# Antibody side chains against a winged helix protein

The target is a bacterial winged helix DNA-binding domain-containing protein: MPKSSKDLLEFWEEQMKLSHTSSNYFFRKSPSHYHMMLIVMHSYKKSENLSVEELKTRLFKTSRPKSALMIKEACEKNFFSLEKKGKDHRKKYVVPTQGFIEEFSNYLTTLKSLSF

The starting antibody Fv, numbered sequentially along its heavy (H:) and light (L:) chains: VH: EVQLLESGGGLVQPGGSLRLSCAASGFTFSDFNMSWVRQAPGKGLEWVSSINKNGSLTYYADSVKGRFTISRDNSKNTLYLQMNSLRAEDTAVYYCARLAYRVGPSEENTSVWGQGTTVTVSS VL: QAVLTQPASLSASPGASASLTCTLRSGINLDYAYIYWYQQKPGSPPQYLLRYDSDSHKQQGSGVPSRFSGSKDASANAGILLISGLQSEDEADYYCMILHKWKWVFGGGTKLTVL

The predicted pose of the binder on its target:
Amino acid sequence: MPKSSKDLLEFWEEQMKLSHTSSNYFFRKSPSHYHMMLIVMHSYKKSENLSVEELKTRLFKTSRPKSALMIKEACEKNFFSLEKKGKDHRKKYVVPTQGFIEEFSNYLTTLKSLSF
Amino acid sequence: EVQLLESGGGLVQPGGSLRLSCAASGFTFSDFNMSWVRQAPGKGLEWVSSINKNGSLTYYADSVKGRFTISRDNSKNTLYLQMNSLRAEDTAVYYCARLAYRVGPSEENTSVWGQGTTVTVSS
Amino acid sequence: QAVLTQPASLSASPGASASLTCTLRSGINLDYAYIYWYQQKPGSPPQYLLRYDSDSHKQQGSGVPSRFSGSKDASANAGILLISGLQSEDEADYYCMILHKWKWVFGGGTKLTVL
């Protein structure tokens, strides 16, 4: 855990400066973007299916049209992909891509490094 | 029956240019990121470049950045590599590859490789 | 420091097992690395064998025998390709690959000799 407000300030500023990883900026554009990141990564890590429709309803204080746009943008930026399961091709599941999985792991590593 | 067929290789002088093409069939080309991978004679595999499905994001190995340009035409199911300012060390077999960034269980998330096209850069 | 390190060669007897290692550079988190494995025989393009992240996130290539399997060795910060019941046709070059900073990176390859 960070020991001071200075540690937290520096951590946040470094996350926003990582120009080689546009995902840090994208998922910090709003609280709902950050919430979406956490939901998707948690579901992936637990090997739980997360449908597009479920995700649209779970985002904190976010309308379904805005949620749909955010998911679409994450897919366009190659952070998420929509995957099919079984025979129902209309039902899509949200999965992080390998590139974003690595960026998220770096975020966790940096967060842990703030601990003493 | 997923297929990737490369063309455009050949002999070129240092400083010259070549344009490689890769024709894709058997899958929805516009759904996938695509890559070029090369292998110099007697050497290992080296990733060269990748492009995302709509072409808005491109990535390059440091060894080719500024000299090579990856592009795609989804209406023709074709991937391209424009190679400029060629050097002897660019001599290799160039493979077109579908290297999936996606991690879902679909059969479409497998890696697929072409047979390669040979580029030789020498005086 | 190379992103992925593989031993240059490995020898094993027919019928035995070979354990091919792919060591990740310090600072790359093995737990979040999806490790791809390819086989290449002389004069041929690489062939996809499998990819491995965890037992719940893995994929065997189409037609690849089950005697090929992936795992991870946390103490070595390495991915592992295990080939059991070695056959003479398994003699080949083997490459690991990961996505690192949105760029694909291959290991240097291991030449497996079956003798």

All structures here are computed models, and the binding outcomes drawn from them are predictions, not measurements.

## CDR-H3 and the light-chain loops

The first candidate swaps S to L at position H:106 and D to E at position L:31, and predicted binding is essentially unchanged. H:S106 only grazes target E83, whereas the leucine rests against target K84. The longer L:E31 turns a faint contact with target K45 into a salt bridge. These added contacts bring no net benefit, so the starting sequence remains the working design.

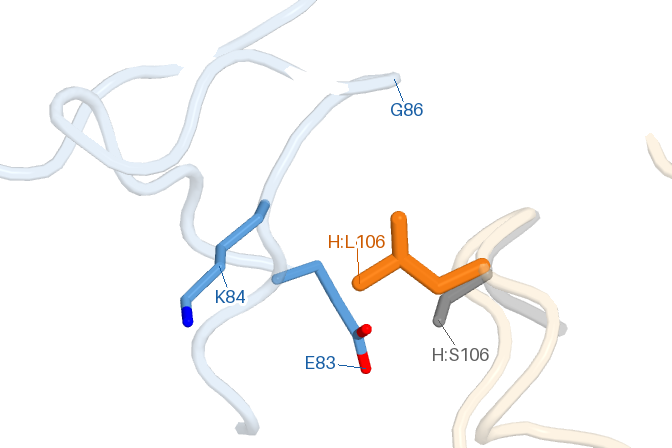
S to L at position H:106, with the old side chain in gray, the new one in orange and target E83, K84 and G86 in blue. Dashes in these pictures mark polar contacts in a single prediction; the text goes by what most predictions agree on, which may be fewer bonds.

Swapping W to Y at position L:102 is strongly disfavored by the calculation. This CDR-L3 tryptophan lies against target N78, F79, G99, F100 and E103, and hydrogen-bonds to E103. The tyrosine variant cannot be placed reliably, so we can only infer that its smaller ring fails to reproduce that arrangement.

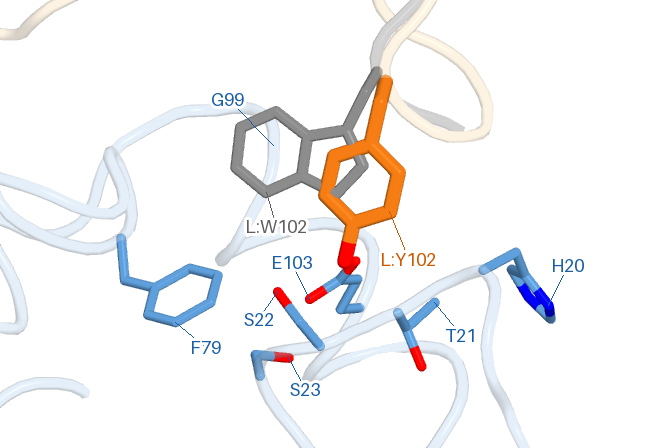
W to Y at position L:102, overlaid on the earlier pose near target F79, G99 and E103.

Combining L to D at position H:57 with W to F at position L:102 is predicted to diminish binding greatly. Again, no dependable model emerges. Aspartate lacks the nonpolar surface that H:L57 lays against target K77, and phenylalanine cannot donate a side-chain hydrogen bond to target E103. Either loss could matter, and neither swap is kept.

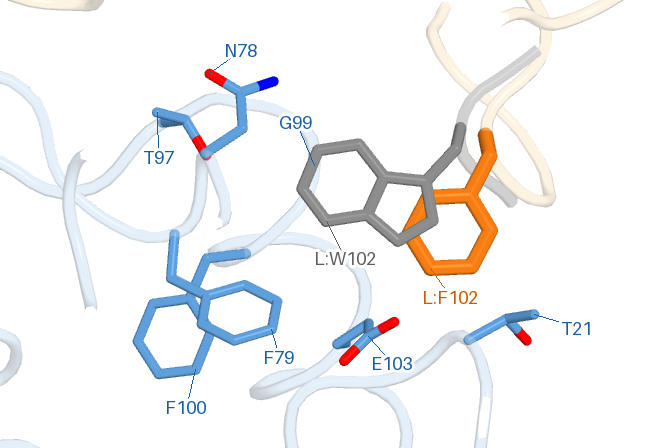
W to F at position L:102, with target F79, G99, F100 and E103.

## CDR-H3 near target N78 and Q98

With Y to D at position H:101, the modelled interface improves. Both residues hydrogen-bond to target Q98 through their backbone, so that link needs no aromatic ring. Nearby, H:V103 gains contact with target V95 and H:P105 with target K85, while H:R102 leaves target S81. The smaller side chain may let the loop settle differently. H:D101 enters the working design.

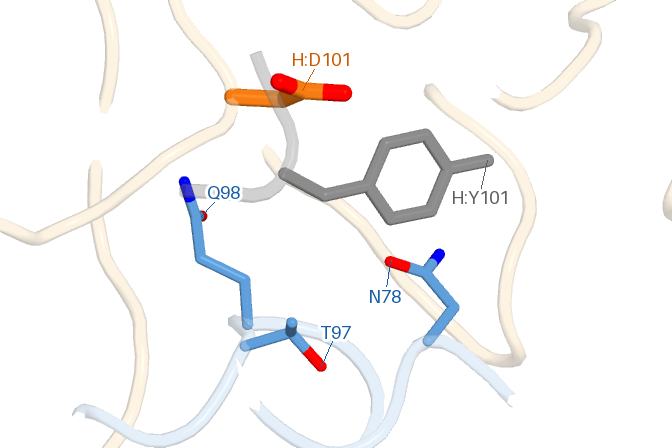
Y to D at position H:101, beside target N78, T97 and Q98.

The next candidate pairs A to S at position H:100 with T to E at position H:110, and the calculation favors it. Before and after, H:100 merely brushes target Q98 and H:110 has no lasting target contact. However, H:D101 gains a hydrogen bond to target N78 and a backbone-to-backbone bond with Q98. The salt bridge from H:R102 to target E83 disappears, as do links to target K85 and S47. The benefit seems indirect, perhaps through loop shape, and both swaps are carried forward.

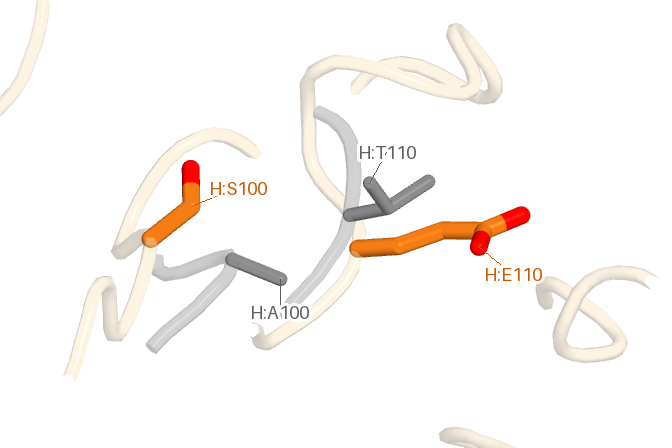
A to S at position H:100 and T to E at position H:110, with no target residue near enough to draw.

## CDR-L3 and the CDR2 loops

Changing W to N at position L:102 is predicted to diminish binding. Asparagine only skims target G99, E102 and E103, giving up the tryptophan's broad packing and its hydrogen bond. It is probably too short to span this patch, and tryptophan stays.

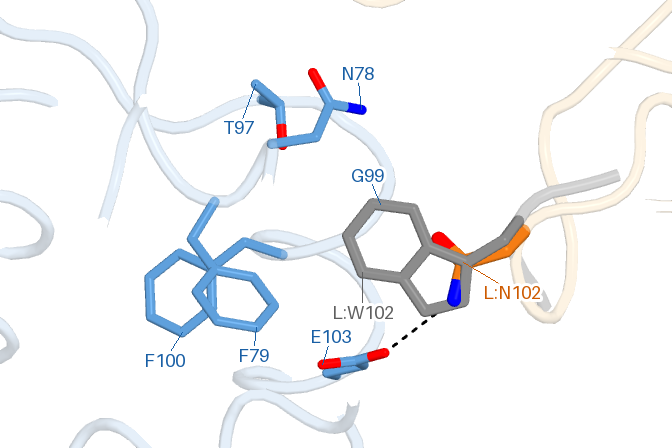
W to N at position L:102, facing target F79, G99, F100 and E103.

Together, S to I at position H:56 and H to R at position L:57 are predicted to boost binding. H:56 goes from a glancing contact with target E76 to no steady contact. L:R57 preserves the histidine's packing against target Y44 and its hydrogen bond to that backbone, but loses target S47 in this model. The contacts do not explain the gain. Both swaps join the working design.

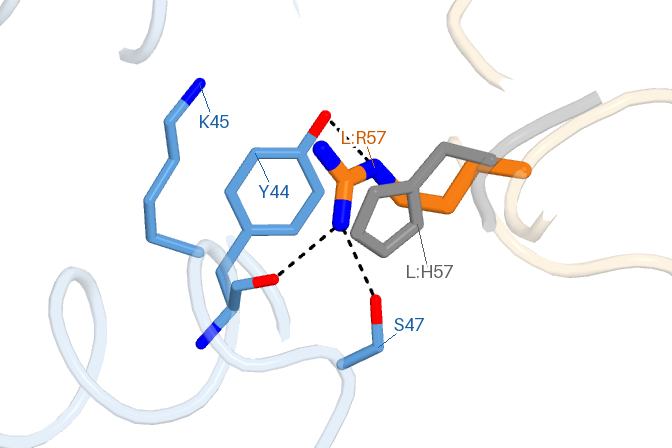
H to R at position L:57, alongside target Y44, K45 and S47.

## Around the target helix that begins at Q98

When V to K at position H:103 accompanies W to H at position L:102, the modelled interface deteriorates sharply. Lysine retains the valine's contacts with target Y44 and V95 and adds hydrogen bonds to target E83 and Q98. Histidine still bonds to target E103, but its packing shrinks to G99, and H:D101 loses its bond to target N78. Lost packing may outweigh the new polar contacts, although the two swaps cannot be separated. Both are dropped.

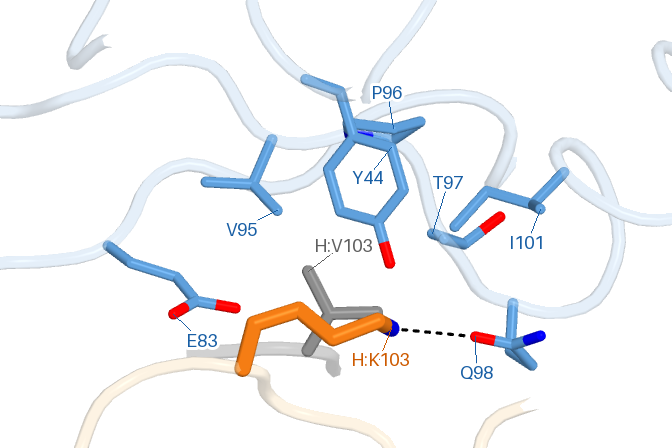
V to K at position H:103, among target Y44, E83, V95 and Q98.

A candidate with L to I at position H:57 and D to E at position H:101 is disfavored by the calculation. Isoleucine still leans on target K77, and glutamate repeats the aspartate's bonds to target N78 and Q98. The contacts offer no clear cause, and the working design keeps H:L57 and H:D101.

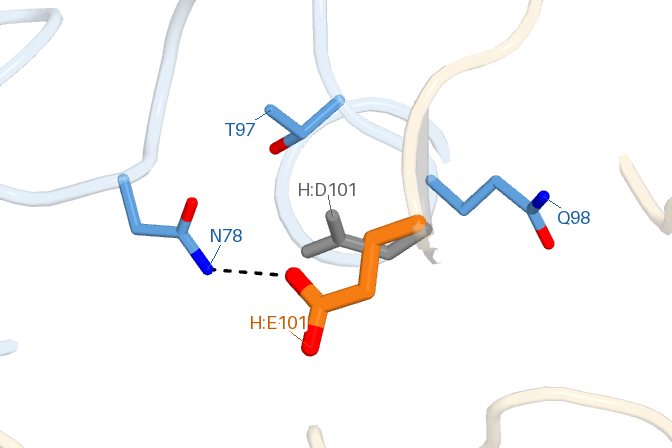
D to E at position H:101, next to target N78, T97 and Q98.

After a swap of W to I at position L:102, predicted binding falls steeply. Isoleucine hardly reaches target E102 and E103, and the packing across target F79, G99 and F100 is gone. Hydrophobicity alone appears insufficient here, and the swap is discarded.

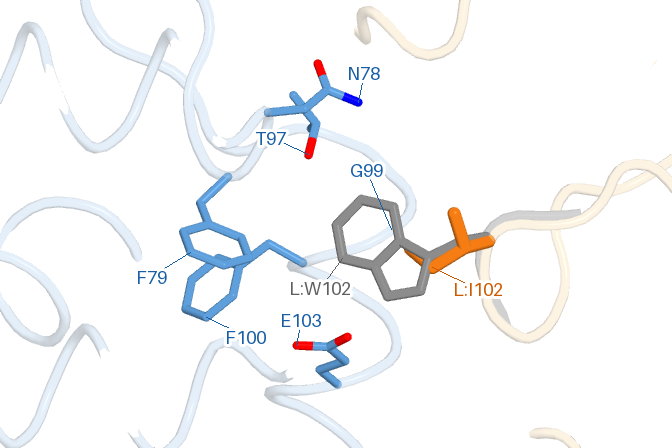
W to I at position L:102, with target F79, G99, F100 and E103.

Swapping R to G at position H:102 and W to R at position L:102 leaves predicted binding about level. Glycine gives up contact with target E83 but bonds to target Q98 through its backbone. L:R102 lies along target F79 and G99, hydrogen-bonds to the backbone of N78 and forms a salt bridge with E103. Arginine's long reach and flat, hydrogen-donating tip may stand in for tryptophan, though the glycine could be offsetting a loss. The working design is unchanged.

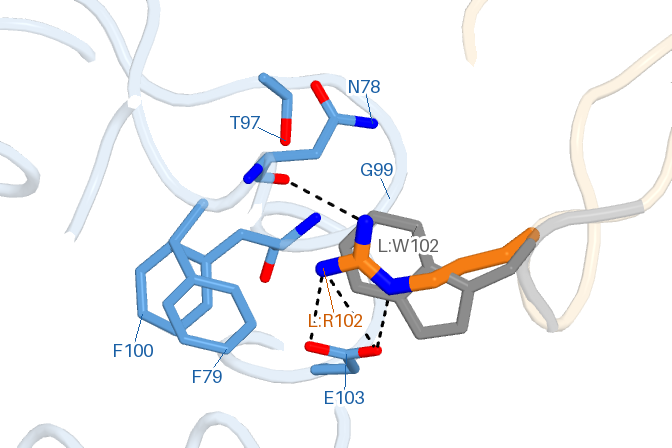
W to R at position L:102, near target N78, F79, G99 and E103.

The pair D to H at position H:101 and H to E at position L:100 is heavily disfavored by the calculation. H:H101 maintains the bonds to target N78 and Q98 and adds contact with target T97. L:H100 hydrogen-bonds to target E102, whereas L:E100 sets a negative charge beside that acid. Repulsion is a plausible cause, though it is not tested alone. Neither swap is retained.

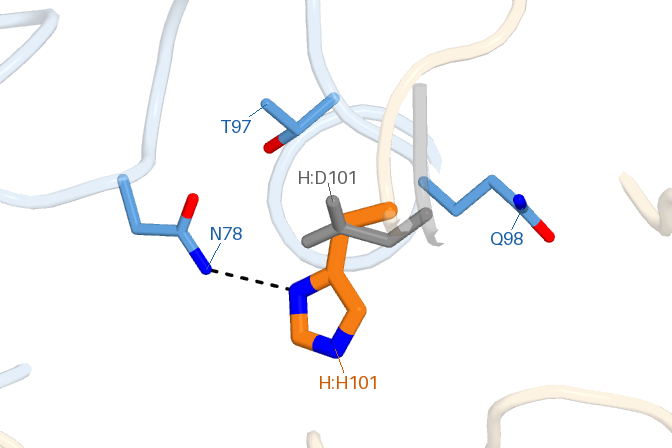
D to H at position H:101, with target N78, T97 and Q98.

## The light chain from target Y44 to E103

Changing D to Q at position L:53 is predicted to boost binding. The aspartate hydrogen-bonds to target Y44, while glutamine scarcely meets it. Elsewhere, H:N52 gains a bond to the backbone of target E76, and the backbone of H:R102 bonds to target Q98. Releasing a local bond may allow a better overall fit. The working design takes on L:Q53.

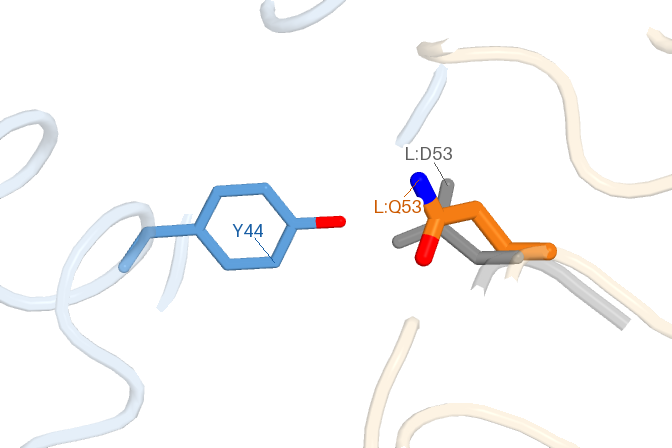
D to Q at position L:53, beside target Y44.

With Y to R at position L:36 and W to L at position L:102, the modelled interface deteriorates severely. L:Y36 both presses against and hydrogen-bonds to target Q98, which arginine only grazes. Leucine keeps just target G99 from the tryptophan's patch and cannot bond to E103. Both losses probably contribute, and the candidate is set aside.

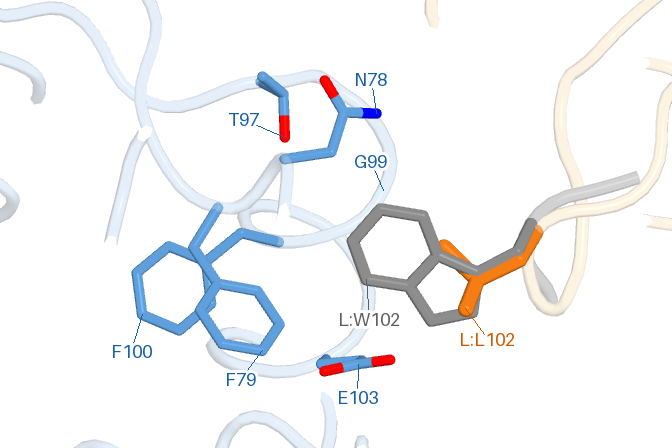
W to L at position L:102, facing target F79, G99, F100 and E103.

## The whole interface

The best design carries H:I56, H:S100, H:D101, H:E110, L:Q53 and L:R57, and is predicted to bind far better than the start: VH: EVQLLESGGGLVQPGGSLRLSCAASGFTFSDFNMSWVRQAPGKGLEWVSSINKNGILTYYADSVKGRFTISRDNSKNTLYLQMNSLRAEDTAVYYCARLSDRVGPSEENESVWGQGTTVTVSS VL: QAVLTQPASLSASPGASASLTCTLRSGINLDYAYIYWYQQKPGSPPQYLLRYQSDSRKQQGSGVPSRFSGSKDASANAGILLISGLQSEDEADYYCMILHKWKWVFGGGTKLTVL

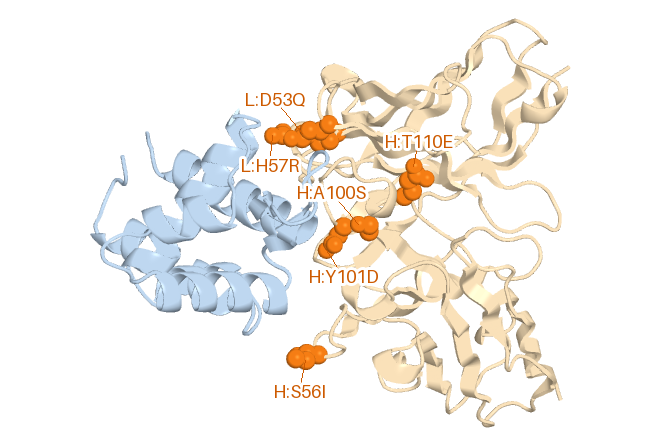
The final complex, with the target in pale blue, the binder in pale orange and side chains that differ from the start as orange spheres.

The predictions favor a large side chain at L:102 that covers target F79 and G99 while donating a hydrogen bond to E103. Tryptophan does this, and arginine holds level in the one pairing tried. Around target N78 and Q98, they favor aspartate at H:101 and backbone hydrogen bonds from CDR-H3, with L:Y34, L:Y36 and L:L99 enclosing Q98. Target Y44 is met by H:V103, L:Y34 and L:R57, with neutral glutamine preferred over aspartate at L:53.

The calculations argue against smaller residues at L:102, even aromatic ones. Less certainly, because the evidence comes from paired swaps, they discourage an acid at L:100 opposite target E102 and arginine in place of L:Y36.